# Mutating a nanobody against a MoaD/ThiS family protein

Target, a MoaD/ThiS family protein from the Terrabacteria group: MAQFRIPGPLRRLSDGQVTVPVEAADLASAIDALDARYPGFRDRLLDEKGELRQFVNVYVNDEDVRLGAGLRAKVGSDDEIAIVPAVAGGTGAISPSVRQRGFRHLNNPGFCTVATPGINSRQWGDAG

Starting nanobody, numbered sequentially rather than by an antibody scheme: EVQLVESGGGLVQTGDSLRLSCAASGSGVMTKIMAWFRQAPGKQRELVARVYRDDSLDYADFAKVRFTISRDTAKQTVYLQMSSLRPEDTAVYYCAVRRFMEYYWGQGTQVTVSS

Structure prediction before any mutation:
């Protein structure tokens, strides 16, 4: 199954779940499956015309879907769908060297390509 | 869901070769971007080598000639072959996987190169 990662501001809609597995062939169908399980996500992600809202970015396997097929982006087993609020200015103190193939990565100063855990961090638990 | 275990580090002499291994577990782990990073005492963690989802490769400048990253999907293992080691290569070497646009690390393996 593909997996959504739900950003903090939207986690009330998923009953606190950070990740939600879905079975779908493309992003549009994945959003429908997400909304079927947790009503409200379609309205938060899509406007009245069925397009992604201006302030919501969606990444499939680290690639911004707007740079590709948008809602028609294919999804499959083990694919990763990240929902990211579009608030990044890209002007923090973080090095521009984090830019890589087909994605932008300066949308959160505390969120870097080299995840450096804090004093109580673990390799997997603190990145969420 | 995904676990990374590095091995193969140790104490070696200048000019030696060493192969690091990263055993990865979890569904779909070999379809992800995976990388080796290193951190020397008092320095920031830095990229050594990376394998992308399409198996294309990326190397830091210091690694381009002396190090080779490879991925064996059948063994679910990522390797870093290091040759012509120098004292400045002394560091903890970390295997990493990229999940939801963030890197997640193994425990690391110490490589120490004596002069």
């Amino acid at each position: 199954m593909a997996q959504f990662r739900i950003p903090g501001p939207l986690r009330r809609l998923s009953d606190g779940q950070v990740t939600v597995p879905v079975e779908a062939a493309d992003l549009a169908s994945a959003i429908d499956a997400l909304d079927a399980r947790y009503p409200g996500f379609r309205d938060r992600l899509l406007d009245e015309k069925g397009e992604l809202r201006q302030f919501v970015n969606v990444y499939v396997n680290d690639e911004d879907v707007r740079l590709g097929a948008g809602l028609r982006a294919k999804v499959g087993s083990d694919d990763e769908i990240a929902i990211v609020p579009a608030v990044a200015g890209g002007t923090g103190a973080i090095s521009p060297s984090v830019r890589q193939r087909g994605f932008r990565h300066l949308n959160n100063p505390g969120f870097c390509t080299v995840a450096t855990p804090g004093i109580n961090s673990r390799q997997w638990g603190d990145a969420g | 869901e995904v676990q990374l275990v590095e091995s193969g580090g140790g104490l070696v002499q200048t000019g030696d070769s060493l192969r690091l291994s990263c055993a990865a577990s979890g569904s779909g782990v070999m379809t992800k971007i995976m990388a080796w990073f290193r951190q020397a005492p008092g320095k920031q963690r830095e990229l050594v080598a990376r394998v992308y989802r399409d198996d294309s490769l990326d190397y830091a400048d210091f690694a381009k000639v002396r190090f080779t990253i490879s991925r064996d999907t059948a063994k679910q293992t990522v390797y870093l072959q290091m040759s012509s080691l120098r004292p400045e290569d002394t560091a903890v070497y970390y295997c990493a996987v990229r999940r939801f646009m963030e890197y997640y690390w193994g425990q690391g393996t110490q490589v120490t190169v004596s002069s």

All structures and binding outcomes here are computed, not measured.

## Near target R5 and D78

Problem: The starting nanobody is the initial working design. Does its CDR3 mutation E102Y weaken binding?

Solution: Yes, predicted binding is weaker. Binder E102 forms a salt bridge with target R5 and packs against target A127. Tyrosine only grazes target I94, and the pose shifts. The lost charge pair probably explains the drop.

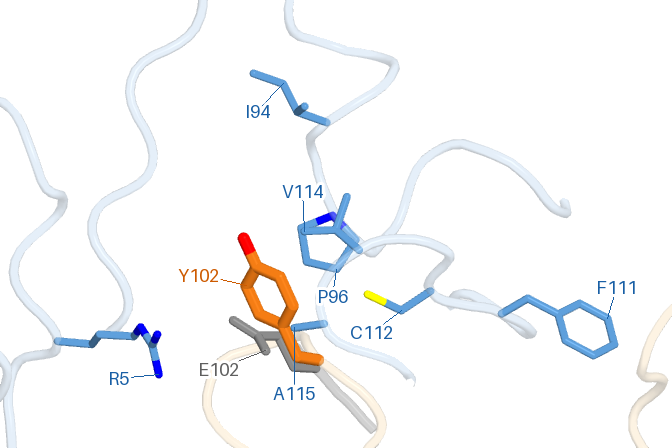
E102Y near target R5 and I94, with the old side chain gray, the new one orange and target residues blue. Only one of the repeated predictions is pictured each time, with dashes for its possible hydrogen bonds; the text goes by what most predictions agree on, which may be fewer bonds.

Problem: Predict how G28K, in CDR1, affects complex formation.

Solution: The model favors it. Glycine hardly reaches target D78, whereas lysine packs against it and hydrogen-bonds to the backbone of target S77. A positive side chain beside this acid plausibly outweighs the contacts that binder K32 and R53 lose as the pose shifts. The working design keeps G28K.

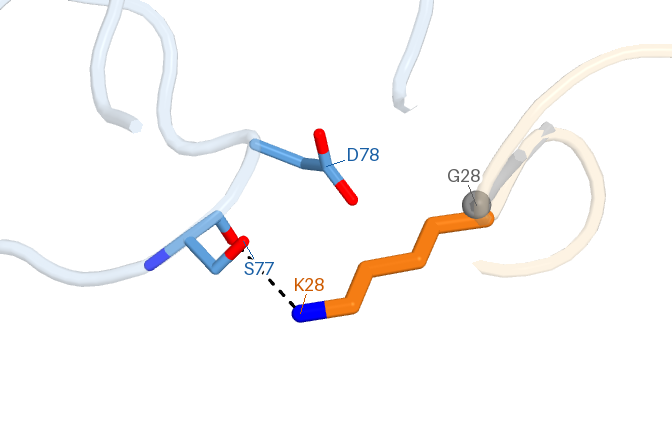
G28K beside target S77 and D78, with the old binder laid onto the new pose.

## Around target D62

Problem: Which binds more tightly, the CDR3 mutant R98T or the working design?

Solution: The working design is predicted to. Arginine's salt bridge with target D62 becomes a hydrogen bond, and its packing on target P96 disappears. Binder I33 and R53 also lose contacts with D62, suggesting that short, polar threonine supports this patch poorly.

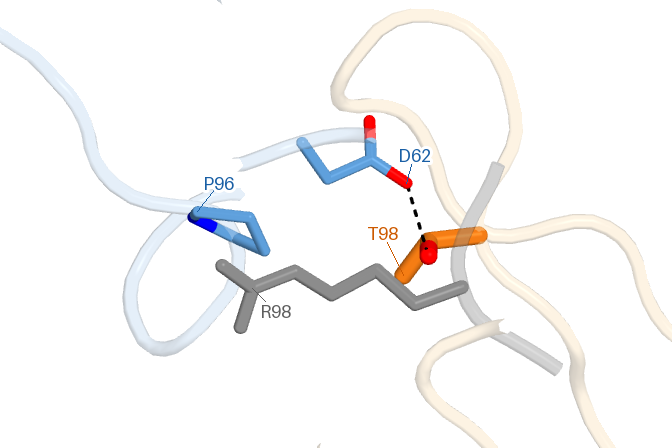
R98T with target D62 and P96.

Problem: Would the CDR1 mutant I33A bind better or worse than the working design?

Solution: Far worse, by prediction. Isoleucine packs against target D62, while alanine makes no lasting contact. The pose shifts and binder F100 loses its backbone hydrogen bond to target E80. In this sequence, isoleucine may help seat the loops.

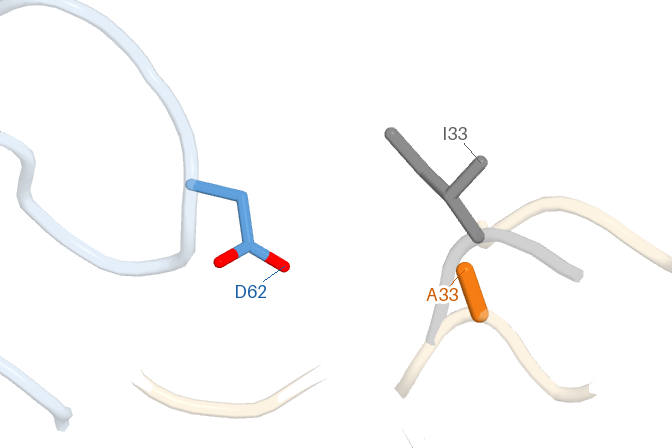
I33A beside target D62.

Problem: Is it true that combining I33A, D55G (CDR2) and Y104V (CDR3) leaves binding unaffected?

Solution: No, predicted binding drops sharply. The pose changes, and position 33 again loses target D62. Valine gives up tyrosine's hydrogen bond to target R5 and packing on target H105, C112 and T113. Position 55 has no stable contact either way. I33A is already very costly alone, so the others' effects remain unclear.

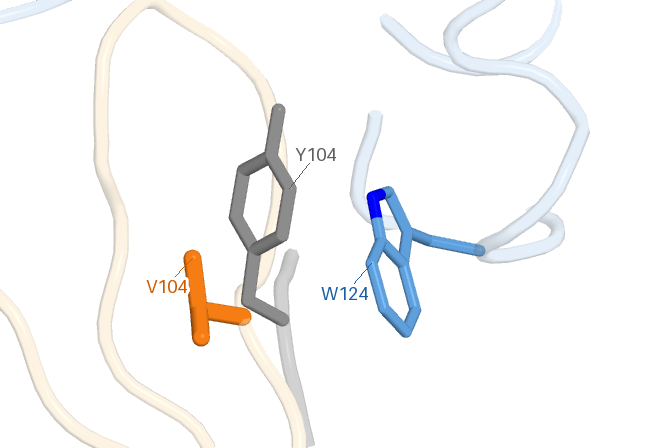
Y104V near target W124, with the old binder laid onto the new pose.

## CDR3 on the target's strands

Problem: Say whether F100V hurts or helps binding.

Solution: It is predicted to hurt greatly. Phenylalanine lies against target Q3, R5 and E80, and its backbone hydrogen-bonds to E80. The mutant cannot be placed reliably, perhaps because valine is too small to cover this surface.

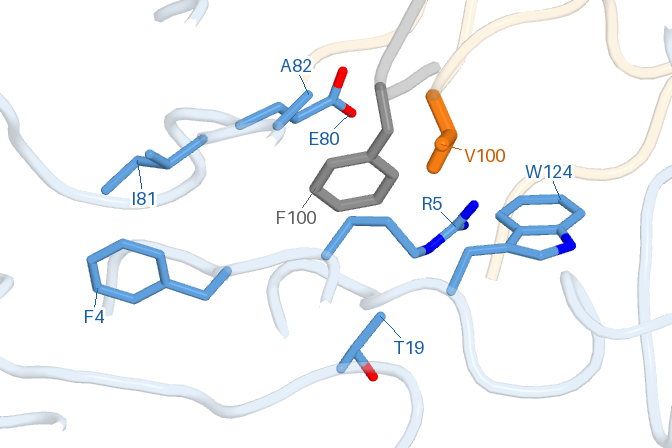
F100V near target R5 and E80, with the mutant laid onto the earlier pose.

Problem: Does R99T make the nanobody a weaker binder?

Solution: Yes, much weaker in the model. Arginine packs against target E80 and forms a salt bridge with it. With threonine, no dependable pose emerges, suggesting a need for arginine's reach and charge.

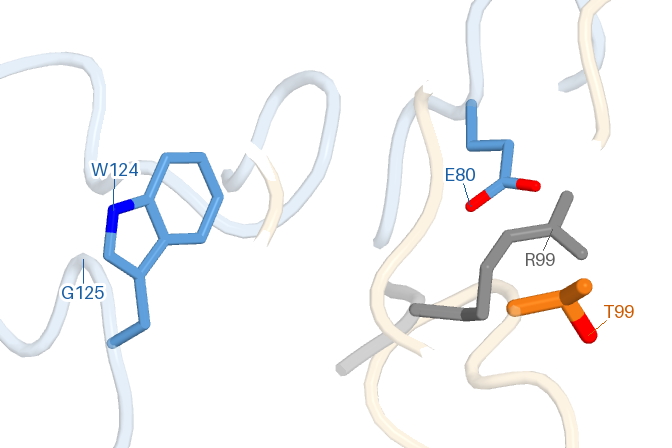
R99T with target E80, W124 and G125.

## The CDR1 and CDR3 loops

Problem: Predict how S27N, in CDR1, affects complex formation.

Solution: It is predicted to be favored. Both serine and asparagine hydrogen-bond to target D78, while the pose shifts and binder Y104 leaves target H105. These contacts do not explain the gain. S27N joins G28K in the working design.

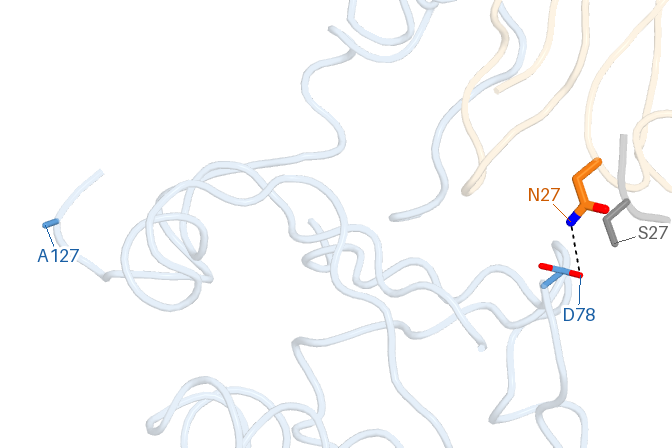
S27N with target D78 and A127.

Problem: Which binds more tightly, the CDR1 mutant T31Y or the working design?

Solution: The prediction favors the working design. Neither side chain holds a contact with the target, yet the pose changes. The bulky ring may act indirectly through the loop's shape.

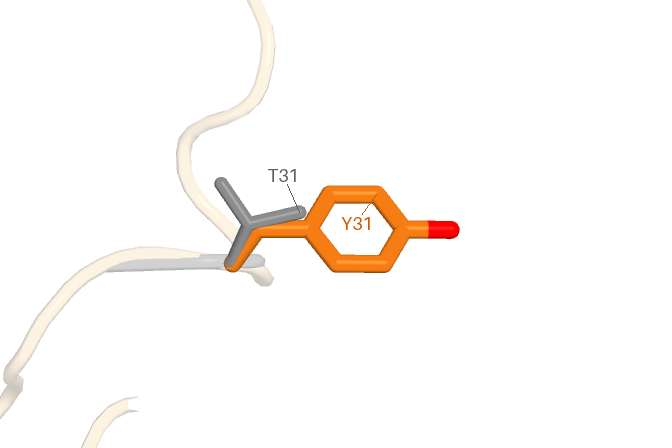
T31Y, with the old binder laid onto the new pose and no target residue close enough to draw.

Problem: Would F100L bind better or worse than the working design?

Solution: Far worse, the model predicts. Like valine, leucine yields no reliable pose. Hydrophobicity alone seems insufficient against target Q3, R5 and E80, where a flat ring may fit better.

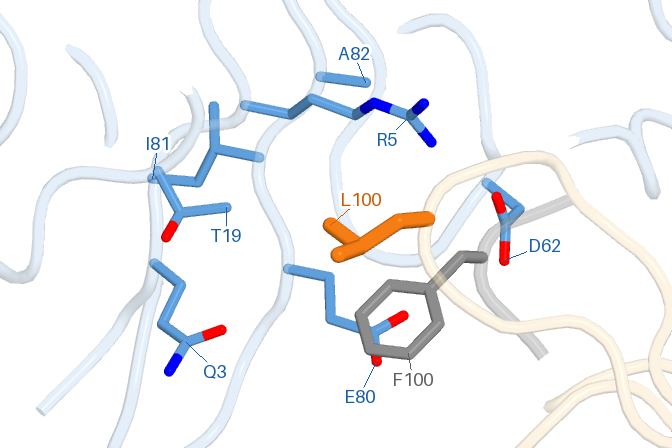
F100L near target Q3, R5 and E80.

## The acids D62 and E80 of the target

Problem: Is it true that T31Y, D55G and R98L together leave binding unaffected?

Solution: No, computed binding falls steeply. Leucine trades arginine's salt bridge with target D62 for packing on target D62 and V98. Positions 31 and 55 still make no lasting contact, and binder F100 loses its backbone bond to target E80. T31Y is unfavorable alone, but the larger loss cannot be assigned to one mutation.

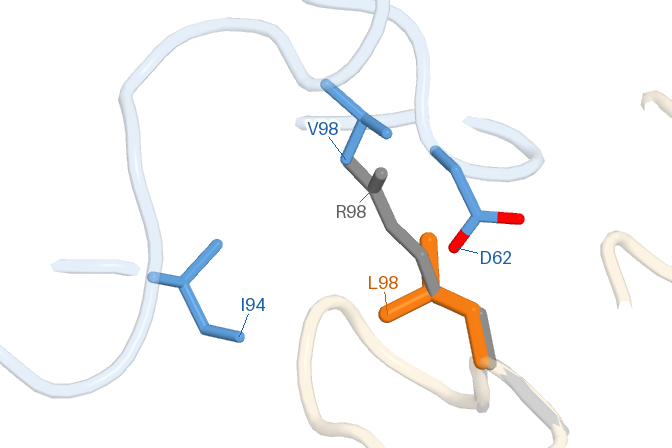
R98L near target D62, I94 and V98, with the old binder laid onto the new pose.

Problem: Say whether combining I33A, M34F (CDR1) and R98L hurts or helps binding.

Solution: It is predicted to help. Leucine packs on target D62 in place of the salt bridge, alanine only brushes D62, and position 34 has no stable target contact before or after. The contacts do not explain the gain. Since I33A and R98L each appear in poorer mutants, the three may repack the loops jointly. All enter the working design.

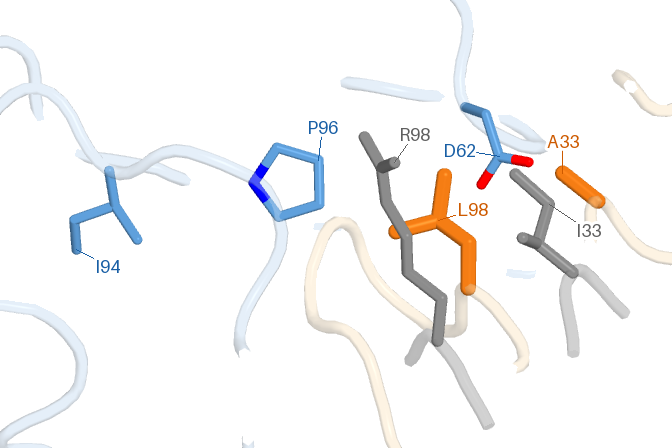
R98L and I33A near target D62, I94 and P96.

Problem: Does R53L, in CDR2, weaken binding?

Solution: Yes, the predicted loss is large. Arginine packs on target N61 and forms salt bridges with both target D62 and E80. Neutral leucine can pair with neither acid, which probably explains why no convincing pose remains.

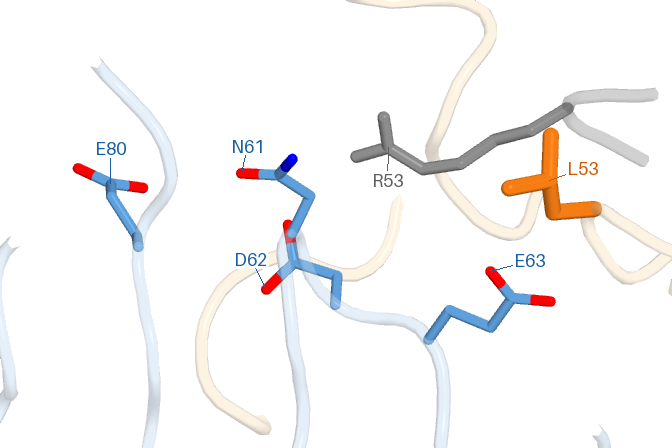
R53L with target N61, D62 and E80.

## CDR3 and CDR2 along the strands and adjoining loop

Problem: Predict how F100W affects complex formation.

Solution: It is disfavored in the model. Tryptophan retains the packing on target Q3, R5 and E80, adds target T19, I81 and A82, and hydrogen-bonds to Q3's backbone. It gives a pose where valine and leucine do not, but the larger ring may nudge the binder out of its best fit.

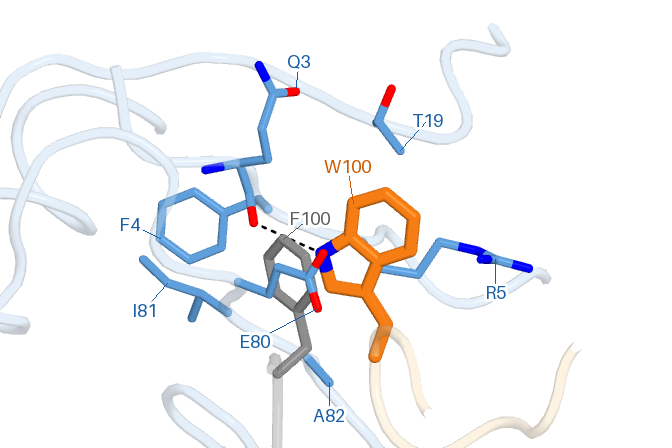
F100W against target Q3, R5, T19 and E80–A82.

Problem: Which binds more tightly, the mutant with N27Y, R99L and M101I or the working design?

Solution: The working design, by a wide predicted margin. The mutations replace a hydrogen-bond partner of target D78, a salt-bridge partner of target E80, and a methionine packed on target Y59, D62 and A82. The resulting pose is uncertain. Given R99T, losing arginine is a plausible cause, but it is not isolated here.

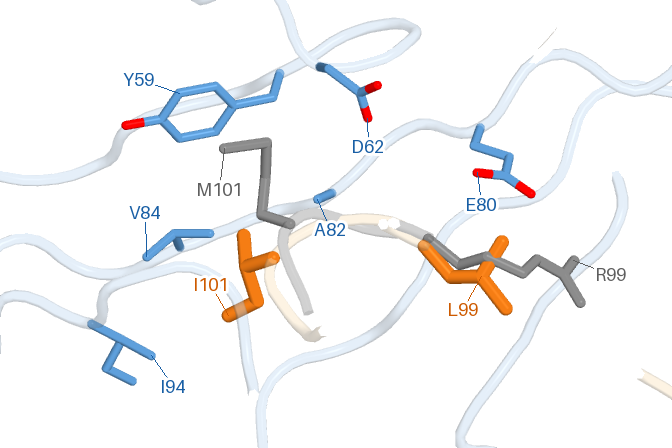
M101I and R99L near target Y59, D62, E80 and A82, with the mutant laid onto the earlier pose.

Problem: Would R53H bind better or worse than the working design?

Solution: It is expected to bind far worse. As with leucine, no trustworthy pose appears. Histidine is polar but shorter than arginine and mostly uncharged, so it probably cannot bridge target D62 and E80.

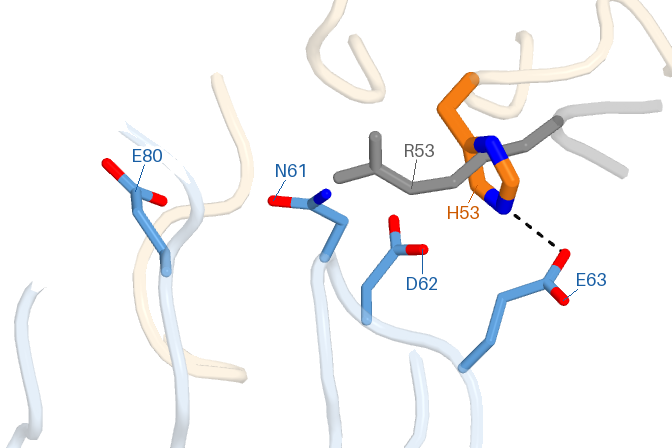
R53H with target N61, D62 and E80.

Problem: Is it true that Y104G leaves binding unaffected?

Solution: Yes, predicted binding is about the same. Glycine loses tyrosine's hydrogen bond to target R5, which therefore looks dispensable, although the pose also changes. The working design keeps tyrosine.

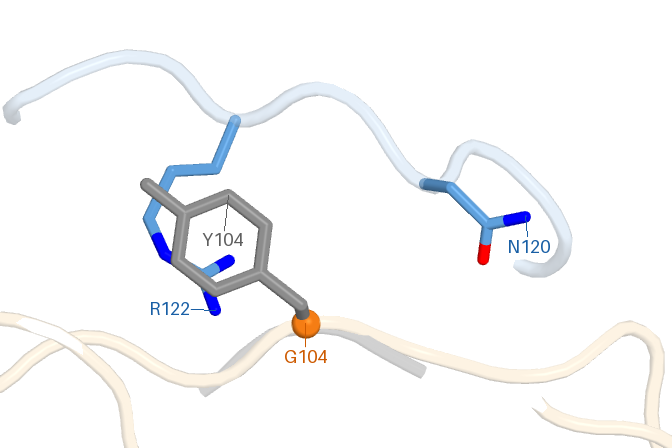
Y104G near target N120 and R122, with the old binder laid onto the new pose.

## What the target wants

The best design carries S27N, G28K, I33A, M34F and R98L, and is predicted, with a confidently modelled interface, to bind far better than the starting nanobody.

Final sequence: EVQLVESGGGLVQTGDSLRLSCAASGNKVMTKAFAWFRQAPGKQRELVARVYRDDSLDYADFAKVRFTISRDTAKQTVYLQMSSLRPEDTAVYYCAVLRFMEYYWGQGTQVTVSS

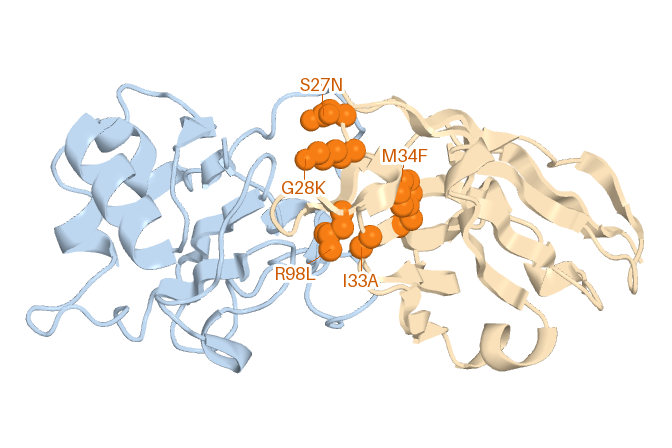
The final complex, with the target pale blue, the binder pale orange and the mutated side chains as orange spheres.

The predictions favor long, positive side chains facing the target's acids: binder R53 between D62 and E80, R99 at E80, and K28 at D78, where binder N27 adds a hydrogen bond. Target R5 is better met by glutamate than tyrosine at binder position 102. Position 100 prefers phenylalanine against the target's strands. Binder K32 and M101 also contact the target, but neither is tested alone.

The predictions argue against shorter, neutral residues at binder positions 53 and 99, aliphatic residues or tryptophan at 100, and tyrosine at 31. A33 and L98 are favored only as a set with F34, so they should be carried over together.